A tryptophan on one of the target's strands, flanked by acidic residues, is the landmark of this binding site. The target is ribosomal protein S18-alanine N-acetyltransferase from Pygmaiobacter massiliensis, and the binder is a helical minibinder of 88 residues. All structures and binding effects described here are computed, and none is measured.

Target sequence: MPQKDKQPEELTFTPLAPEHIPVLAVLDKTAPDPWSEAEITAELQKPQTRCTVAIQNGVPVAFACFWREEEVADLATVTVDAAVRGQGIGKALLQHCIAALAAEGTERVLLEVRCSNTPALTLYERLGFCSLATRKNLYTDPREDGLLMQLTLNSAQKIN

Starting binder sequence: LIEEIKKIIVDYENNGGSKEKLREVRKEIKKLIKEKLKDADEETILKYMDEADELDKEYESAGIKSKVMSYYLFYLLQFLDKKGIKYR

Predicted complex (target, then binder):
């Protein structure tokens, strides 16, 4: 009996809620710098944190957290479930988050990424991030250089 | 500014490096840069950048790796870019 795979009806985005956290912590275990359930839970309680969950077919499949301080937001983490990578979910999630940050008056989004993380680098470049600097040994376990990137938000993005 | 950053580095190293502590350090650094540099002229901002670069070199020569120093340089570079100031 073939299992009928429906096209995913839609990808939706919702603010982080407590019921998402166990699944997201499992998804994040394979990340280079994973967040535990406790660390994700702590972000839920912070007023400057902007965490968004991508839901596909009723299931959390990705999340991103930003730390916003007035006009500057840091992308603290973004993780997409390995099982659904390559479907543009990370790009869609970050575009949604960036639009929301722009609506709140954010002018710049900053991030750090391992120099070896080619999928993330490709994603960020497609979103318009540009490199500002390379920092020796920014990461540990394993030790690795990091790339510092910035997205400048303009009036058109804020309108969008 | 540099003396305040040195204190933050020492406090971070003494209290262990957790993601929560690093989040608070990054917030403090962004606030300090904004407060100290928002009305500074380009020459003054570049002097702060030079001082930061010298401290970073001092740490590298001593074999000291500081994540806090890296974020300080990052947020300074972002501030220079926002102001349209070319460095180096």
């Amino acid at each position: 009996m073939p299992q009928k795979d429906k096209q995913p009806e839609e990808l939706t985005f919702t603010p982080l809620a407590p019921e998402h956290i166990p699944v997201l912590a499992v998804l994040d275990k394979t990340a280079p710098d994973p967040w535990s359930e406790a660390e994700i839970t702590a972000e839920l309680q912070k007023p400057q944190t902007r965490c968004t969950v991508a839901i596909q077919n009723g299931v959390p499949v990705a999340f991103a957290c930003f730390w916003r301080e007035e006009e500057v937001a840091d992308l603290a983490t973004v993780t997409v479930d390995a099982a659904v990578r390559g479907q543009g979910i990370g790009k869609a999630l970050l575009q949604h988050c960036i639009a929301a940050l722009a609506a709140e008056g954010t002018e710049r989004v900053l991030l750090e990424v391992r120099c070896s993380n080619t999928p993330a680098l490709t994603l960020y470049e497609r979103l318009g991030f540009c490199s500002l600097a390379t920092r020796k040994n920014l990461y540990t376990d394993p030790r690795e250089d990091g790339l510092l990137m910035q997205l400048t938000l303009n009036s058109a993005q804020k309108i969008n | 500014l540099i003396e305040e950053i040195k204190k933050i580095i020492v406090d971070y190293e003494n209290n262990g490096g957790s993601k929560e502590k690093l989040r608070e350090v990054r917030k403090e650094i962004k606030k300090l840069i904004k407060e100290k540099l928002k009305d500074a002229d380009e020459e003054t901002i570049l002097k702060y950048m030079d001082e930061a670069d010298e401290l970073d070199k001092e740490y590298e020569s001593a074999g000291i790796k500081s994540k806090v120093m890296s974020y300080y340089l990052f947020y300074l570079l972002q501030f220079l870019d926002k102001k349209g100031i070319k460095y180096r």

The binder's helix 2 lays lysines and arginines around that tryptophan, Trp67, and the target's acidic Glu39, Glu43, Glu69 and Asp74. Helix 4 covers a strand surface bearing the target's Leu110, Leu132 and Leu148, while helix 3 and the following loop meet the target's Arg135 to Asn137. Each mutant is built on, and compared with, the best design so far, and mutations are always in the binder.

Lys30→Ser is predicted to leave binding about the same. The helix 2 lysine lies against the target's Glu69 and forms a salt bridge with Asp74, whereas the short serine only grazes Glu69. That bridge seems dispensable, though new contacts elsewhere may compensate. Lysine stays.

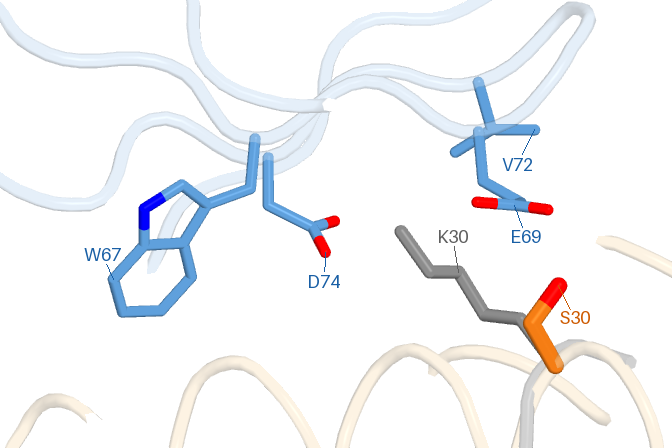
Lys30→Ser near the target's Trp67, Glu69, Val72 and Asp74, with the old side chain gray, the new one orange and target residues blue. Dashes in these pictures mark polar contacts in a single prediction; some don't hold up in repeat predictions, and the text doesn't count them.

With Lys82→Arg, in helix 4, no real change in affinity is expected. Lysine pairs with the target's Glu71 and Glu107. Arginine keeps the Glu71 pairing, loses Glu107 and brings its charge close to the target's Arg108. The larger cation offers no evident advantage and is not kept.

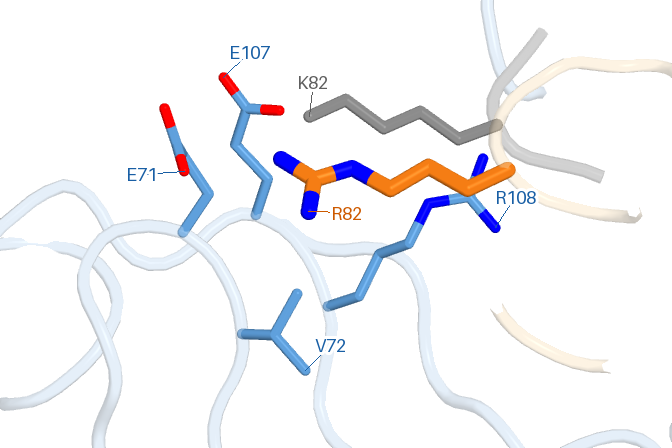
Lys82→Arg beside the target's Glu71, Glu107 and Arg108.

Glu60→Phe is predicted to impair binding severely. The helix 3 glutamate forms a salt bridge with the target's Lys136, which an uncharged ring cannot do. The mutant has no reliable bound model, so a poor match to this polar loop is only an inference.

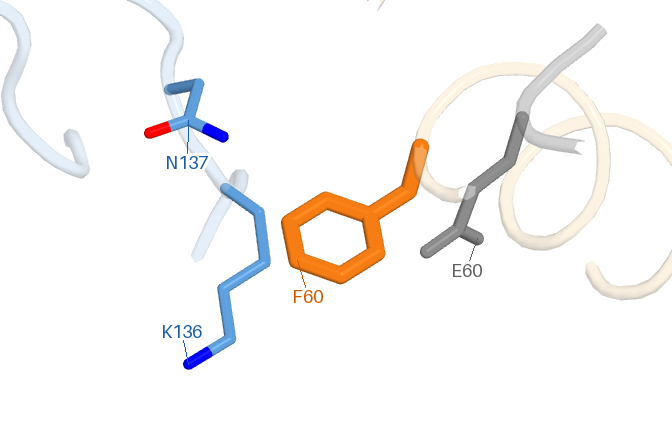
Glu60→Phe near the target's Lys136 and Asn137.

Glu20→Asp is expected to reduce affinity sharply. Glutamate reaches from helix 2 to pair with the target's Lys46. Aspartate has the same charge but is shorter and less favorable in a helix. Either difference could matter, but the complex cannot be modelled with confidence, leaving the cause open.

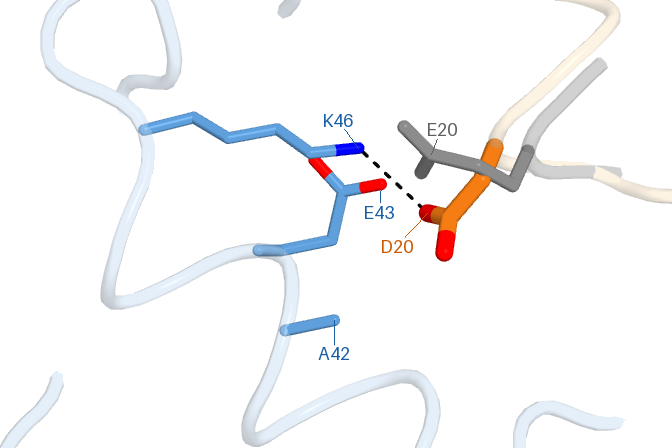
Glu20→Asp near the target's Ala42, Glu43 and Lys46.

For Glu60→Ile, the prediction is a large impairment of binding. Isoleucine cannot pair with the target's Lys136 either, and again no trustworthy arrangement emerges. Since an aromatic and an aliphatic replacement both fare badly, the position probably needs polarity. Glutamate remains.

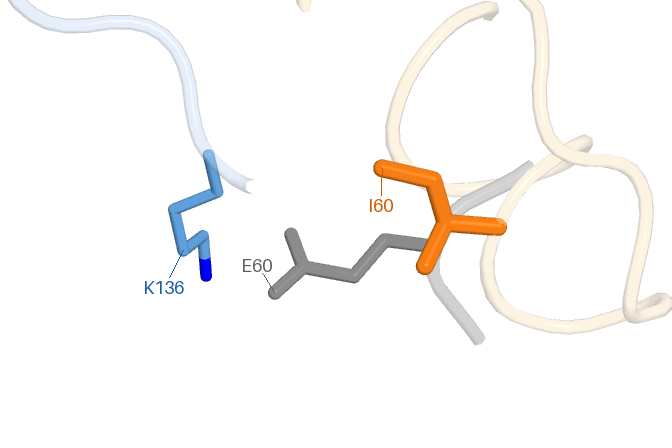
Glu60→Ile, overlaid on the earlier design's pose, beside the target's Lys136.

Asp81→Asn is expected to reduce affinity greatly. This helix 4 aspartate forms a salt bridge with the target's Arg108 and a hydrogen bond with Gln150. Asparagine is nearly the same shape but neutral, which points to charge as the requirement, although the mutant's placement is too uncertain to confirm it.

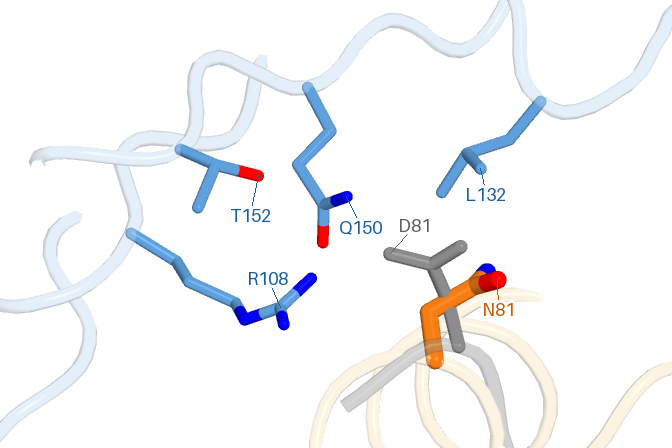
Asp81→Asn, overlaid on the earlier design's pose, near the target's Arg108, Leu132 and Gln150.

Phe74→Met is predicted to improve binding. From helix 4, phenylalanine spreads over the target's Leu110, Leu111, Glu112, Leu132 and Leu148, while methionine concentrates on Leu110 and Leu148. A flexible chain may settle between these leucines more comfortably than a rigid ring, so a broader footprint is not necessarily a better one. On helix 2, the binder's Glu24 also gains a hydrogen bond to the target's Gln48. This mutant becomes the best design so far.

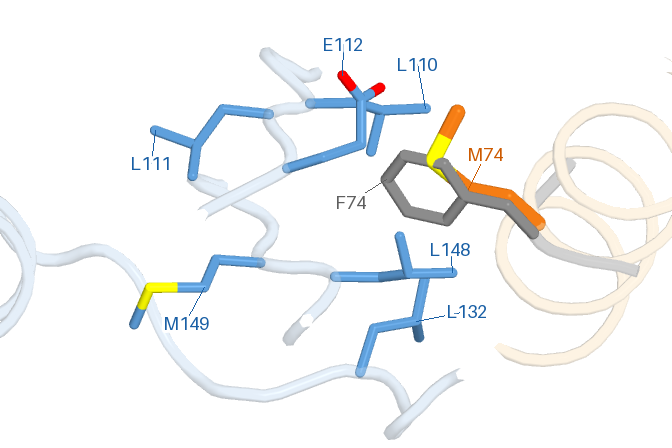
Phe74→Met among the target's Leu110, Leu111, Glu112, Leu132 and Leu148.

Together, Lys19→Arg and Lys65→Glu are expected to enhance affinity. In helix 2, arginine preserves lysine's salt bridges with the target's Asp33 and Glu39 and its contact with Trp35, and extends to Trp67. Its flat, charged end suits a mix of acids and aromatic rings. In the loop, Lys65 hydrogen-bonds to the backbone of the target's Asn137, while glutamate bonds to that asparagine and adds a salt bridge with Arg143. Both changes make chemical sense, but their contributions cannot be separated. Both are carried forward.

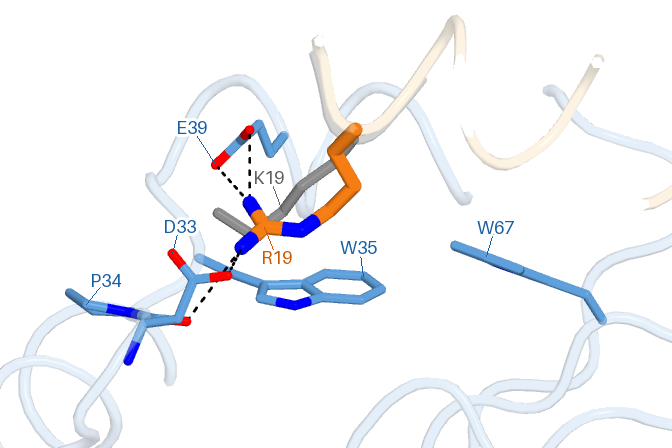
Lys19→Arg with the target's Asp33, Pro34, Trp35, Glu39 and Trp67.

Lys30→Tyr is predicted to improve binding. Lysine here touches the target's Glu69 and Val72 and pairs with Asp74. Tyrosine gives up the pairing, but rests on Glu69, Glu70 and Val72 and hydrogen-bonds to Glu71. Given that serine was neutral, covering this turn probably matters more than supplying a positive charge. The binder's Leu22 and Arg26 also gain contacts with Trp67. Its Glu20 loses the bridge to Lys46, so that bridge alone is unlikely to explain the Glu20→Asp result. The tyrosine joins the best design so far.

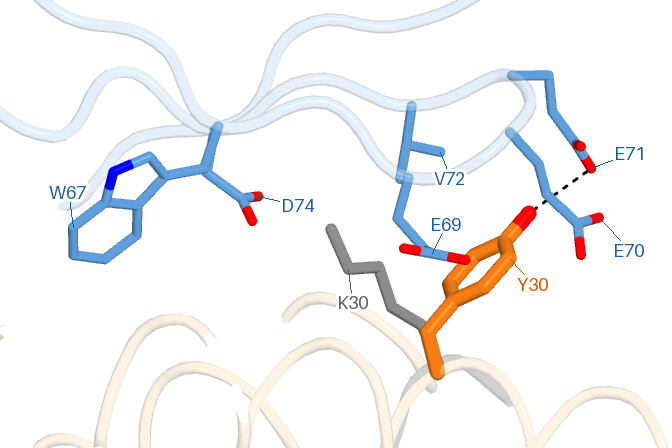
Lys30→Tyr beside the target's Glu69, Glu70, Glu71, Val72 and Asp74.

The pair Arg26→Lys and Tyr71→Arg is expected to reduce affinity substantially. Arg26, in helix 2, lies on the target's Trp67, hydrogen-bonds to its backbone and pairs with Asp74. Lysine still touches both residues but makes neither polar bond. In helix 4, Tyr71 rests against the target's Asp74, and its replacement forms salt bridges with Asp74 and Glu112. These new bridges evidently do not make up for what is lost, though either mutation could be responsible. Both are dropped.

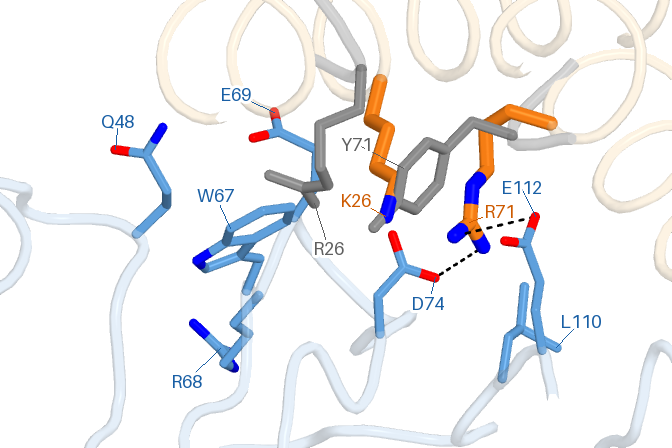
Arg26→Lys and Tyr71→Arg near the target's Trp67, Asp74 and Glu112.

Combining Glu65→Ala with Met69→Ala is predicted to impair binding. In the best design so far, the binder's Glu65 lies against the target's Tyr139 and hydrogen-bonds to Thr140, while Met69, in helix 4, just brushes the target's Arg135. Neither alanine keeps a lasting contact. The lost loop bonds are a plausible cause, but methionine may also support the binder's own fold. Neither change is kept.

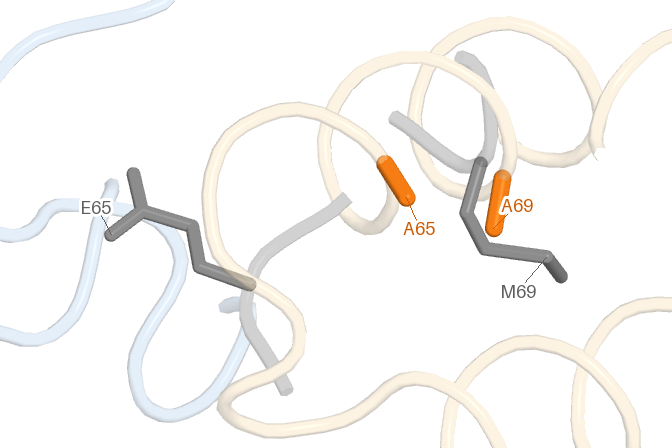
Glu65→Ala and Met69→Ala, with the old binder overlaid on the new pose and no target residue close enough to draw.

Asn15→Ser is expected to have little effect on affinity. Neither side chain at this helix 1 position engages the target consistently, so a swap between small polar residues has little to alter. Asparagine stays.

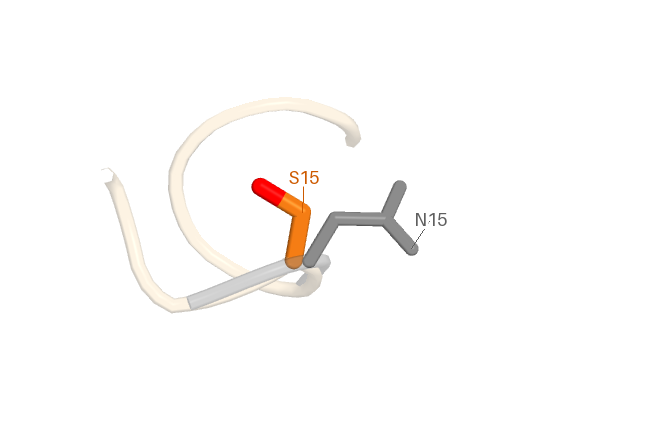
Asn15→Ser, with no target residue near enough to show.

Predicted binding is essentially unchanged by Gln78→Phe. The helix 4 glutamine lies on the target's Arg108 and Leu110. Phenylalanine keeps Arg108 but exchanges Leu110 for Glu71 and Val72, and the binder's Lys34 loses its salt bridge to Glu71. This looks like an even trade, and glutamine is retained.

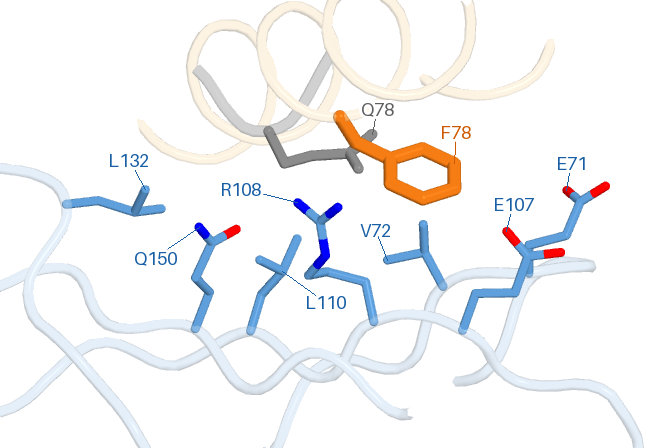
Gln78→Phe among the target's Glu71, Val72, Arg108 and Leu110.

Arg23→Lys with Tyr71→Trp is expected to reduce affinity. In helix 2, Arg23 pairs with the target's Glu43 and lies along Lys46, Gln48 and Trp67. Lysine keeps Glu43 and Trp67 and bonds to Thr49, but covers less of this surface. Tryptophan swaps tyrosine's contact with the target's Asp74 for a hydrogen bond to Glu112, and the binder's Arg26 loses its bond to the Trp67 backbone. Both mutants that replace Tyr71 fare worse, but each also replaces an arginine, so the tyrosine's importance is unresolved. The pair is set aside.

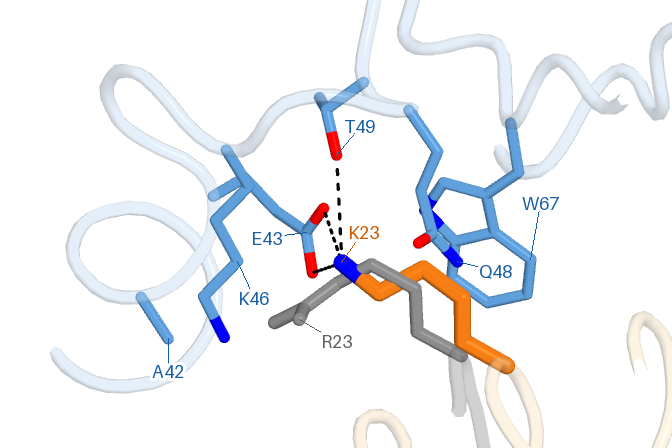
Arg23→Lys near the target's Glu43, Lys46, Gln48, Thr49 and Trp67.

Lys57→Glu is predicted to make no appreciable difference to binding. Neither residue at this helix 3 position holds on to the target, which probably explains why a full charge reversal is tolerated. It is not adopted.

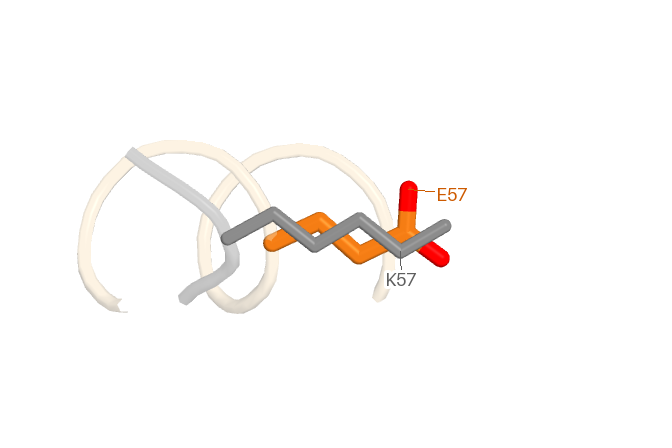
Lys57→Glu, with no target residue within drawing range.

Met74→Trp is predicted to impair binding. Methionine now touches the target's Leu110, Leu111 and Leu148, whereas tryptophan holds only Leu110. As with phenylalanine, a bulky, rigid ring seems to fit this patch less well than a flexible chain. Methionine stays.

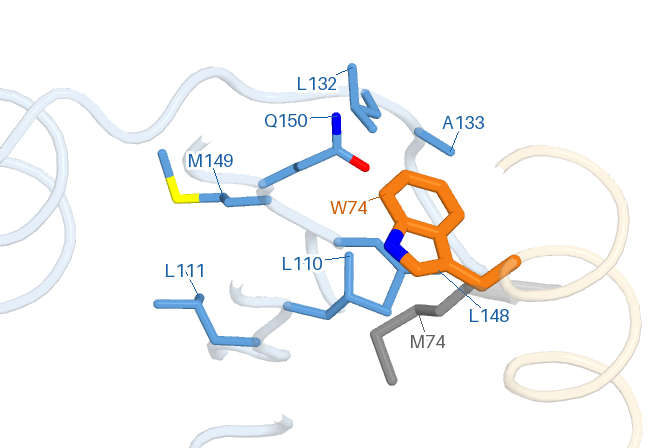
Met74→Trp near the target's Leu110, Leu111, Leu132 and Leu148.

Ser61→Gly together with Gln78→Phe is expected to leave affinity much as it is. Serine, in helix 3, has no persistent target contact, while glycine makes a backbone-to-backbone hydrogen bond with the target's Asn137. Phenylalanine again trades the target's Leu110 for Glu71 and Val72. Since it was neutral alone, the glycine's new bond appears to add little overall. Neither is carried forward.

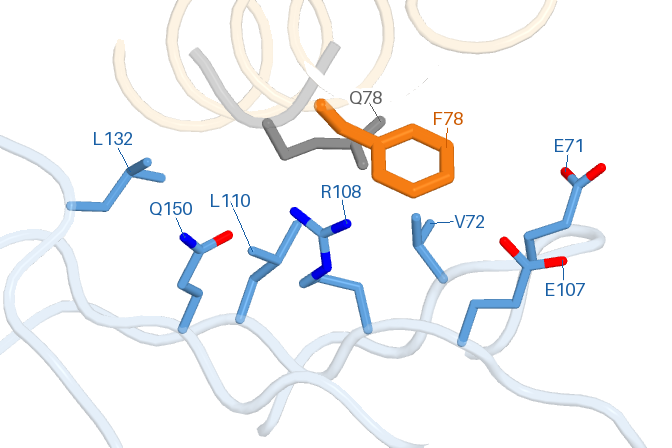
Gln78→Phe, from the mutant that also carries Ser61→Gly, beside the target's Glu71, Val72, Arg108 and Leu110.

Met74→Val is expected to reduce affinity markedly. Valine retains the target's Leu148 but loses Leu110 and Leu111. It is probably too short to span the patch, and its branching is less favorable in a helix. Hydrophobicity alone does not appear to suffice here, and methionine is retained.

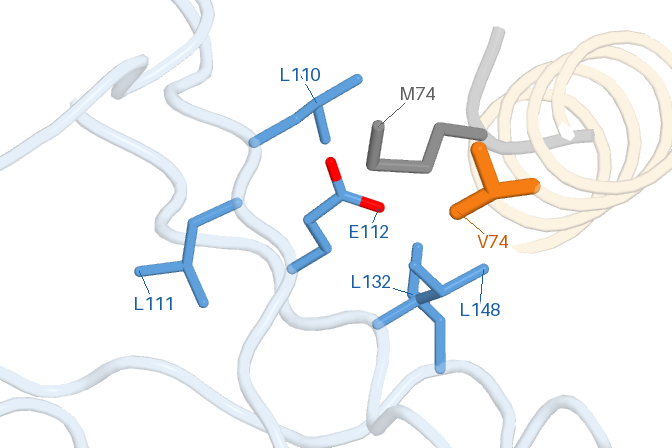
Met74→Val among the target's Leu110, Leu111 and Leu148.

The best design overall carries Lys19→Arg, Lys30→Tyr, Lys65→Glu and Phe74→Met. It is predicted to bind far better than the starting design, and its interface is modelled with confidence.

Final binder sequence: LIEEIKKIIVDYENNGGSREKLREVRKEIYKLIKEKLKDADEETILKYMDEADELDKEYESAGIESKVMSYYLMYLLQFLDKKGIKYR

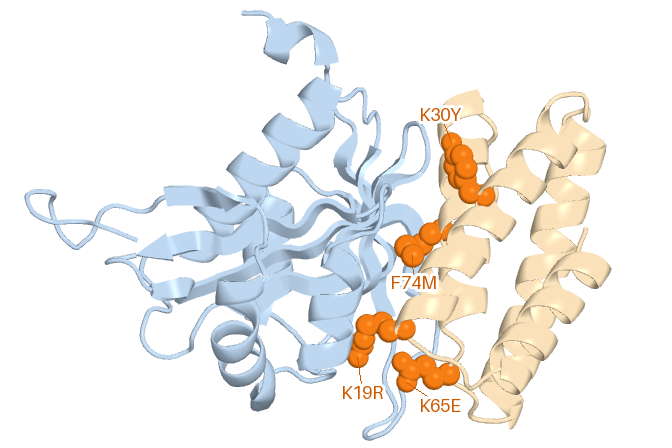
The final complex, with the target pale blue, the binder pale orange and side chains that differ from the start shown as orange spheres.

Against this target, the predictions favor a long, flexible hydrophobic side chain at binder position 74, with methionine spanning the target's Leu110 and Leu148. They favor tyrosine at position 30, covering the target's Glu69 to Val72. Arginines at 19, 23 and 26 suit the target's Trp67 and the acids around it, and glutamate at 65 suits the loop around its Thr140, though these preferences rest on paired mutations. The binder should also keep aspartate at 81 opposite the target's Arg108, and glutamates at 20 and 60.

The predictions argue against rings or a short, branched residue at position 74, hydrophobic residues at 60, a shorter acid at 20 and loss of charge at 81. Positions 15, 57, 78 and 82 tolerate the changes tried but show no predicted gain from them.